Target, a YafO family toxin from a Pseudomonas type II toxin-antitoxin system: MTAVVLSRKLTIDLSTQFGAAAPYDFASEFQLWKNGGIGYGDTFGKNSLFARPPELVRLGMEKVHLETQADTARWNSMMDQGVTDPNAYTSNRVLVYSRLGDMQYQPFLLLQILDPGHAFMQDPSKVATLALFHEMERAAFAKRVIGDNWVVAGMP

Starting design, a 90-residue minibinder: MSRFRRRIRSFSSPFFDRNIEKFNRLERKFRANGGNYSRLSRRDRKRFRYFAERLFIFARHRGLLSPEQVRLFRFGSDEEQVRFFARLLE

The two are predicted to dock like this:
């Protein structure tokens, strides 16, 4: 079962917006999705690699559309109709993440939820800062000590 | 409302709430098919089981399941795991 780590920013954002249980619930839900979920239509939809800029491409950065309350009826209807194209399951709330392939256990790093996602991704300066933020969080996690409050699902 | 659902409300998150809603939606479909698990499509059985597993993880993290309930869920078949939460959320 692949490990999942939240960035410290994502932990704070989820906790502040949705309460103390939300960070672990989200990390666990993502882990189950990657470990053998049906791949779309229930929380996680359209998933793709960034095609640009080169900094994100080199990091293997990915983005996945997240089901919101506003999208649930449409996603449920498509699921009932048997829609199997993952790209049909779209939203404007987007999780940006990567797999840390060089790190022990190769965890997924869940970096940031972009909401509204499309507006964020149209801003080149905001998109460019994601690579810097990713490397700051990767370095901080690599150097973690006992007592650091990282939210982790599935780490041995 | 069941005792378990009332306890959840004190520990809710939108992720927990959505997974309950999706579980209940499939449970209604299951009952509409006469409660026959094998008549659900392979995809619906897989979804149903994954919602049950998500609910199990969320409930365990909050201490809402007794040691006996944890054991029963973990050693249950896919159908038994689904029926575990169908009864608990009833």
């Amino acid at each position: 079962m692949t490990a999942v780590v939240l960035s410290r920013k994502l932990t704070i954002d989820l906790s502040t917006q949705f309460g103390a249980a939300a960070p672990y619930d989200f990390a666990s839900e993502f882990q189950l999705w990657k470990n053998g979920g049906i791949g779309y239509g229930d929380t996680f939809g359209k998933n793709s690699l960034f095609a640009r800029p080169p900094e994100l491409v080199r990091l293997g950065m990915e983005k996945v559309h997240l089901e919101t309350q506003a999208d649930t009826a449409r996603w449920n209807s498509m699921m009932d109709q048997g829609v199997t194209d993952p790209n049909a399951y779209t939203s404007n709330r987007v999780l940006v993440y990567s797999r840390l392939g060089d790190m022990q256990y190769q965890p997924f790093l869940l970096l940031q939820i972009l909401d509204p996602g499309h507006a964020f991704m149209q801003d080149p300066s905001k998109v460019a800062t994601l690579a810097l933020f990713h490397e700051m969080e990767r370095a901080a996690f690599a150097k973690r000590v006992i007592g650091d409050n990282w939210v982790v699902a599935g780490m041995p | 409302m069941s005792r378990f659902r009332r306890r959840i409300r004190s520990f809710s998150s939108p992720f927990f709430d959505r997974n309950i809603e999706k579980f209940n939606r499939l449970e209604r479909k299951f009952r509409a098919n006469g409660g026959n698990y094998s008549r659900l499509s392979r995809r619906d059985r897989k979804r149903f089981r994954y919602f049950a597993e998500r609910l199990f993880i969320f409930a365990r993290h909050r201490g809402l399941l007794s040691p006996e309930q944890v054991r029963l869920f973990r050693f249950g078949s896919d159908e038994e795991q689904v029926r575990f939460f169908a009864r608990l959320l009833e």

The site is largely acidic. The target presents Asp25 and Glu29 on a helix, with Phe18, Phe26 and Leu32 nearby, while a loop carrying Ile38 and Asp42 leads across to Met79 and Asp80. The binder meets this surface mainly with its second and third helices. All structures and binding effects here are computed, and none is measured. Each candidate is built on the current lead, initially the starting design, and compared with it.

Glutamate in place of the binder's Pro14, at the start of helix 2, is predicted to be neutral. It rests on the target's Phe18 as proline does and adds a salt bridge to Arg93, with no evident gain. Proline stays.

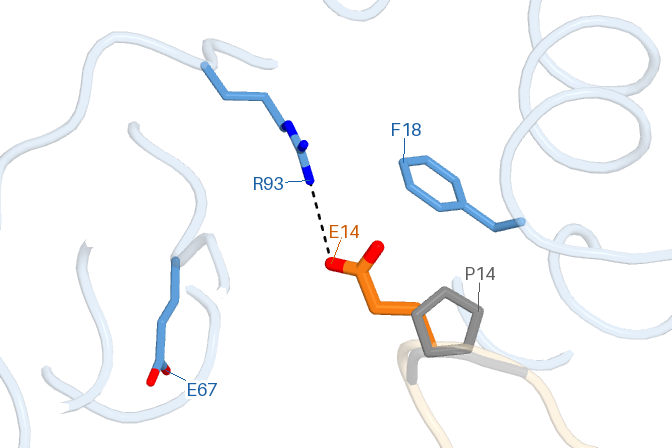
Glutamate (orange) in place of Pro14 (gray), with the target's Phe18, Glu67 and Arg93 in blue. These views use one predicted model apiece and draw its polar contacts as dashes; the discussion ignores those that don't recur across predictions.

Asparagine in place of Tyr50 and histidine in place of Arg62, both in helix 3, are predicted to destabilize the complex. Tyrosine lies against the target's Gly36 and Gly37, whereas asparagine only grazes that loop. Histidine gives up arginine's salt bridge to the target's Asp25. Either loss could be responsible, and neither swap is kept.

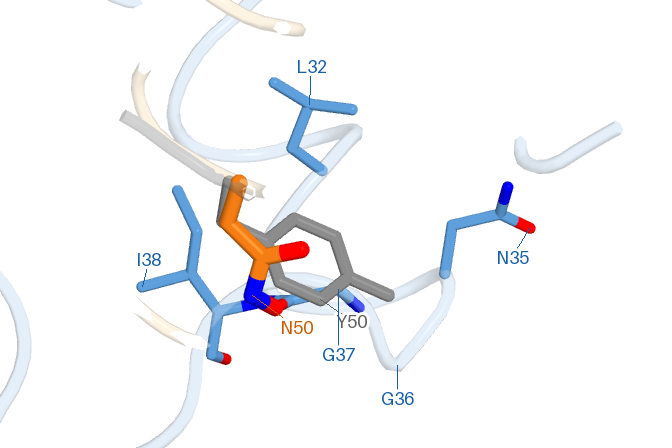
Asparagine in place of Tyr50, near the target's Leu32, Gly36, Gly37 and Ile38.

Leucine in place of Arg54, in helix 3, is predicted to stabilize the complex. Like arginine, it sits against the target's Glu29 and Leu32, but the salt bridge to Glu29 disappears. Elsewhere, the binder's Tyr50 gains contact with the target's Ile38, while its Asn19, Lys22 and Ile57 lose interactions. A compact nonpolar side chain may suit the surface beside Leu32 well enough to outweigh those losses. This candidate becomes the current lead.

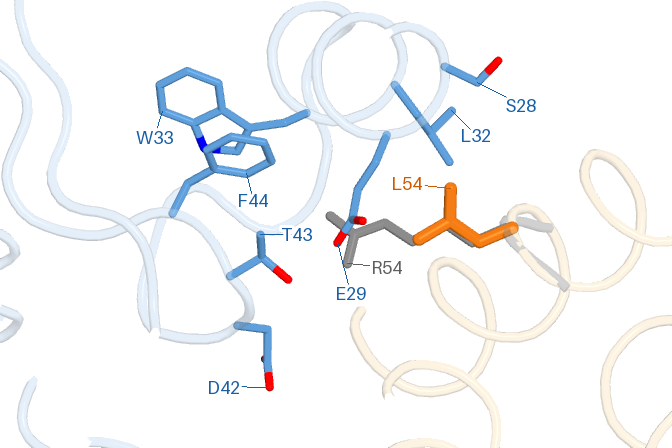
Leucine in place of Arg54, with target residues including Ser28, Glu29, Leu32 and Trp33.

Tyrosine in place of Arg25, in helix 2, together with leucine in place of Arg62, is predicted to be strongly deleterious. Tyrosine still touches the target's Asn76 but trades a salt bridge to Asp80 for packing and a hydrogen bond. Leucine makes no lasting contact, so the bridge to the target's Asp25 goes too. Removing positive charge opposite these acids is the likely cost, and the pair is dropped.

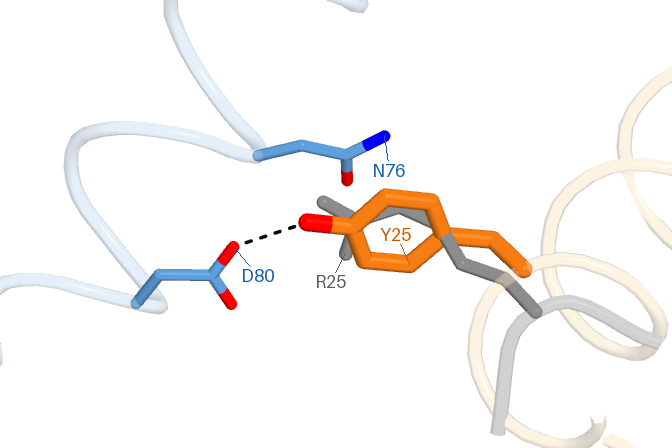
Tyrosine in place of Arg25, beside the target's Asn76 and Asp80.

With histidine in place of Phe51 and asparagine in place of Arg62, the complex is predicted to be greatly destabilized. Histidine lies against the target's Asp42 from helix 3, much as phenylalanine does, while asparagine loses the link to Asp25. That points toward position 62, though the paired swaps cannot be separated. The current lead stands.

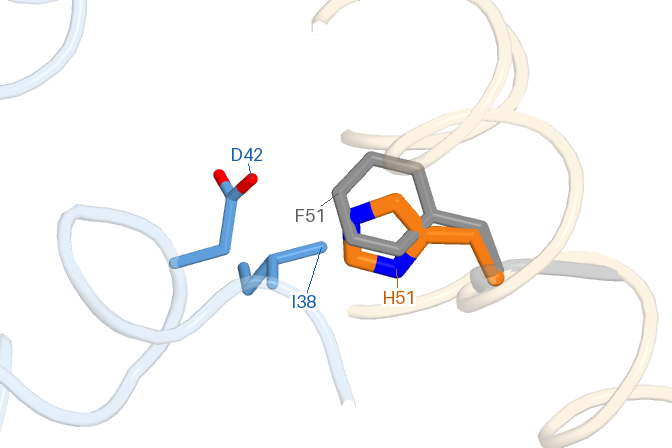
Histidine in place of Phe51, next to the target's Ile38 and Asp42.

Glycine in place of Lys22 plus tryptophan in place of Arg62 is predicted to be severely deleterious and is set aside. In the current lead, Lys22 reaches from helix 2 to the target's Asp42 and Glu67, and Arg62 pairs with Asp25. The candidate cannot be placed reliably on the target, so its contacts are unknown. Neither new residue can form a salt bridge, and glycine may also loosen the helix.

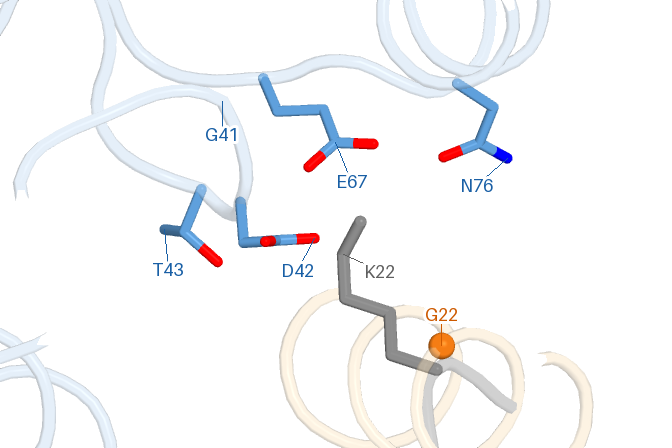
Glycine in place of Lys22, overlaid on the current lead's pose, with the target's Asp42, Glu67 and Asn76.

Lysine in place of Arg47 and aspartate in place of Glu53, both in helix 3, are predicted to destabilize the complex sharply. Lysine keeps the salt bridge to the target's Asp42 but loses arginine's packing against Ile38 and Met79, and the shorter aspartate scarcely reaches Leu32. The binder's Arg43 also lets go of the target's Met79 and Val83. Since both charges are preserved, shape and reach probably matter here. Neither swap is retained.

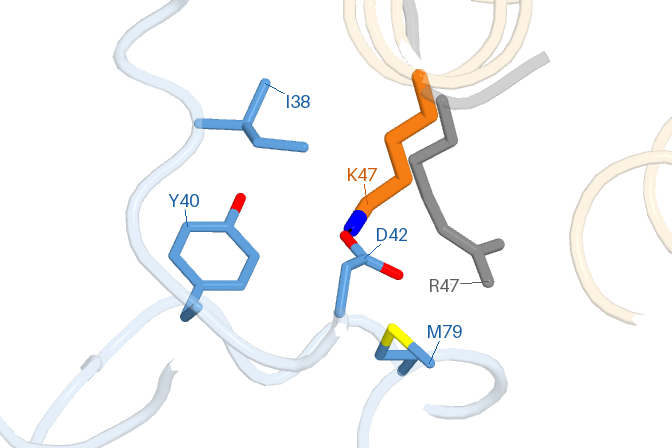
Lysine in place of Arg47, among the target's Ile38, Tyr40, Asp42 and Met79.

Isoleucine in place of Leu54 is predicted to leave stability about the same. It covers the target's Glu29 and Leu32 and extends to Ser28, and the binder's Asn19 regains a hydrogen bond to Glu29. The position appears to accept either aliphatic shape, and leucine remains.

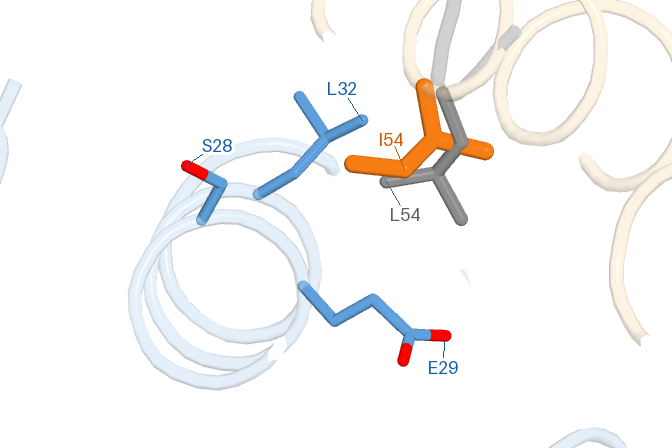
Isoleucine in place of Leu54, with the target's Ser28, Glu29 and Leu32.

A candidate with isoleucine in place of Arg47 is predicted to destabilize the complex. Packing against the target's Ile38 and Met79 survives, but the salt bridge to Asp42 is gone, and the binder's Lys22 also disengages from that aspartate. New hydrogen bonds from the binder's Lys22 and Arg43 apparently do not compensate. Arginine stays, and it probably suits this spot by supplying charge and packing together.

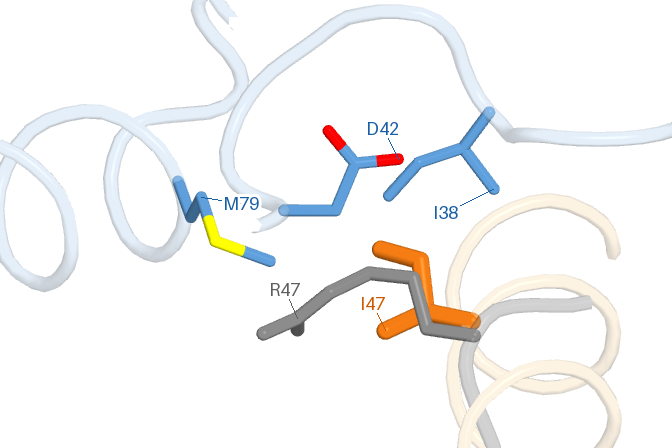
Isoleucine in place of Arg47, near the target's Ile38, Asp42 and Met79.

Methionine in place of Arg62 is predicted to be strongly deleterious. It finds no steady partner, so the salt bridge to the target's Asp25 is lost, and the binder's Phe15 also slips off that residue. This unaccompanied swap shows that replacing Arg62 can be very costly by itself. The missing bridge plausibly contributes to all the earlier losses involving this position, although their partner swaps may add effects of their own. Arginine is retained.

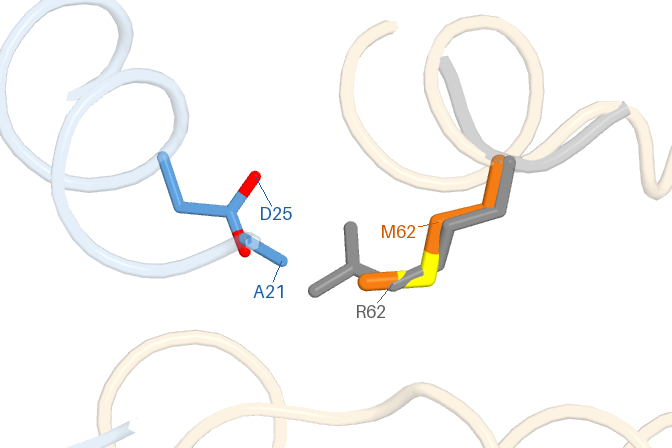
Methionine in place of Arg62, with the target's Ala21 and Asp25.

For isoleucine in place of Phe15, in helix 2, the predicted effect is neutral. It no longer reaches the target's Phe18 but still sits against Ala22, Asp25 and Phe26. A smaller hydrophobic side chain seems sufficient for this patch, though the current lead keeps phenylalanine.

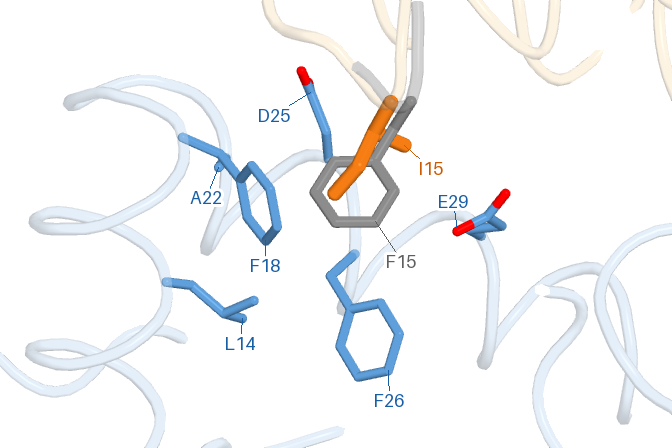
Isoleucine in place of Phe15, among the target's Leu14, Phe18, Ala22, Asp25 and Phe26.

Asparagine in place of Ser13, in the loop before helix 2, combined with arginine in place of His61, in helix 3, is predicted to be beneficial. Asparagine preserves serine's hydrogen bond to the target's Asp25. Arginine keeps histidine's contact with the target's Tyr24 and adds a salt bridge to Asp25 and a hydrogen bond to Ser28. The longer, positively charged side chain looks the likelier source of the gain, but neither swap is tested alone. Both join Leu54 in the current lead.

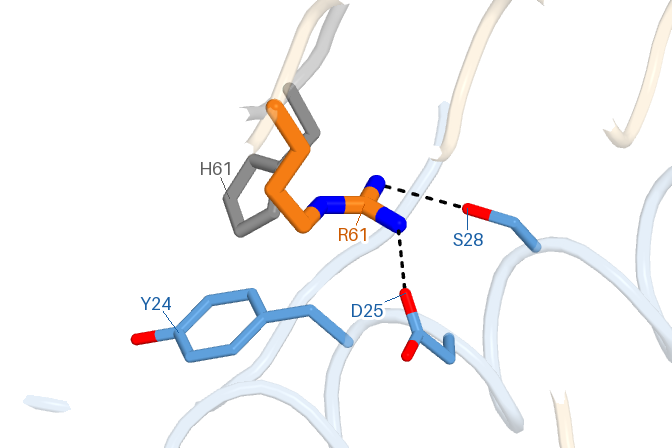
Arginine in place of His61, beside the target's Tyr24, Asp25 and Ser28.

Aspartate in place of Gly35, in the loop between helices 2 and 3, is predicted to make no appreciable difference. Neither residue has a lasting contact with the target, which fits that result. Glycine stays.

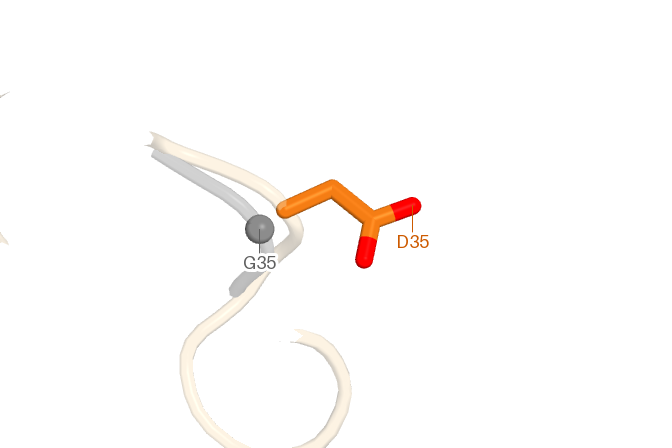
Aspartate in place of Gly35, with no target residue close enough to show.

Glutamate in place of Arg18, in helix 2, is predicted to destabilize the complex greatly. Arginine forms a salt bridge with the target's Glu29 and a hydrogen bond with Thr43, and glutamate keeps neither. Its negative charge is probably also repelled by Glu29. The swap is discarded.

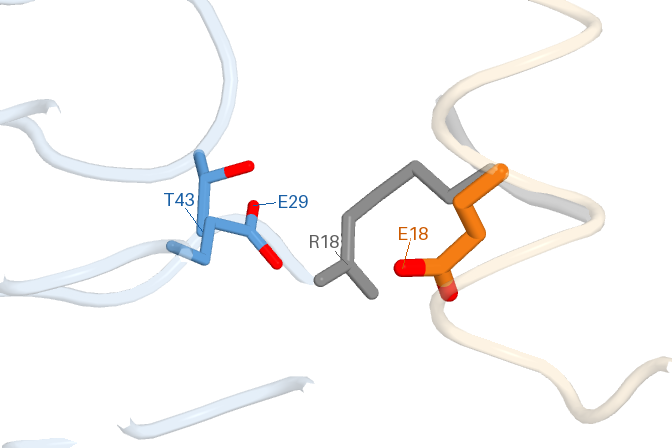
Glutamate in place of Arg18, with the target's Glu29 and Thr43.

Lysine in place of Arg43, in helix 3, is predicted to be neutral. It still leans on the target's Met79 but gives up hydrogen bonds to the backbone of Tyr40 and Val83, which suggests that those bonds add little. The current lead is unchanged.

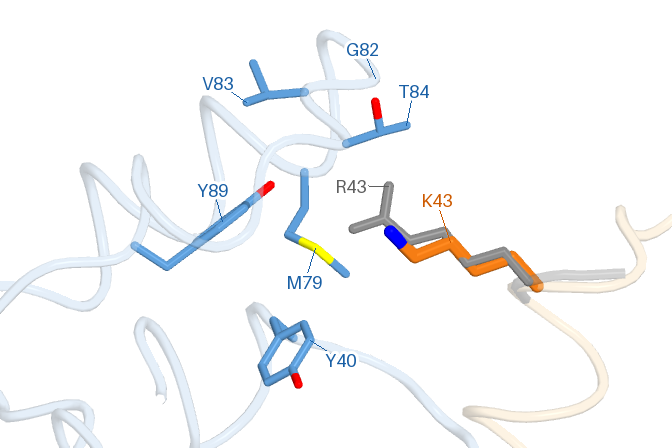
Lysine in place of Arg43, near the target's Tyr40, Met79 and Val83.

The best design overall carries asparagine in place of Ser13, leucine in place of Arg54 and arginine in place of His61. It is predicted to form a more stable complex than the starting design, and its interface is modelled with confidence.

Its sequence: MSRFRRRIRSFSNPFFDRNIEKFNRLERKFRANGGNYSRLSRRDRKRFRYFAELLFIFARRRGLLSPEQVRLFRFGSDEEQVRFFARLLE

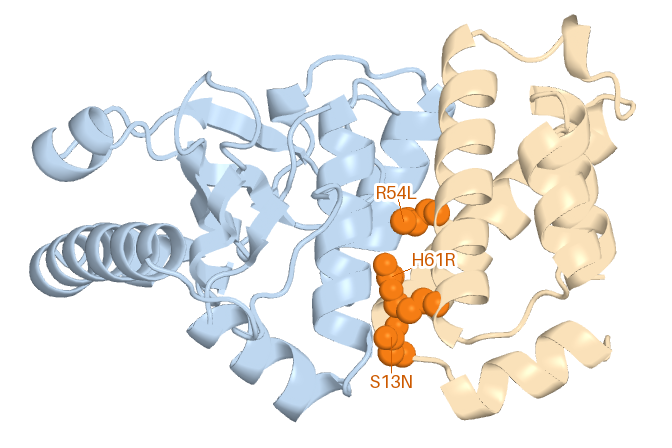
The whole final complex, with the target in pale blue, the binder in pale orange and the side chains of Asn13, Leu54 and Arg61 as orange spheres.

Against this target, the predictions favor long, positively charged side chains placed opposite its acids. The clearest cases are the binder's Arg62 facing Asp25, Arg18 facing Glu29 and Thr43, and Arg47 facing Asp42 while lying against Met79. The binder's Arg61, Lys22 and Arg25 fit the same pattern, though their evidence comes only from paired swaps. Position 54 is the exception: beside the target's Leu32, an aliphatic side chain is favored even at the price of a salt bridge. Position 15 is served about equally by phenylalanine or isoleucine, and position 43 by arginine or lysine.

The predictions argue against uncharged replacements at binder positions 47 and 62, an acid at 18, and shortening 47 and 53 together, even with their charges intact. They also caution against valuing every salt bridge alike, since adding one at position 14 brings no predicted gain.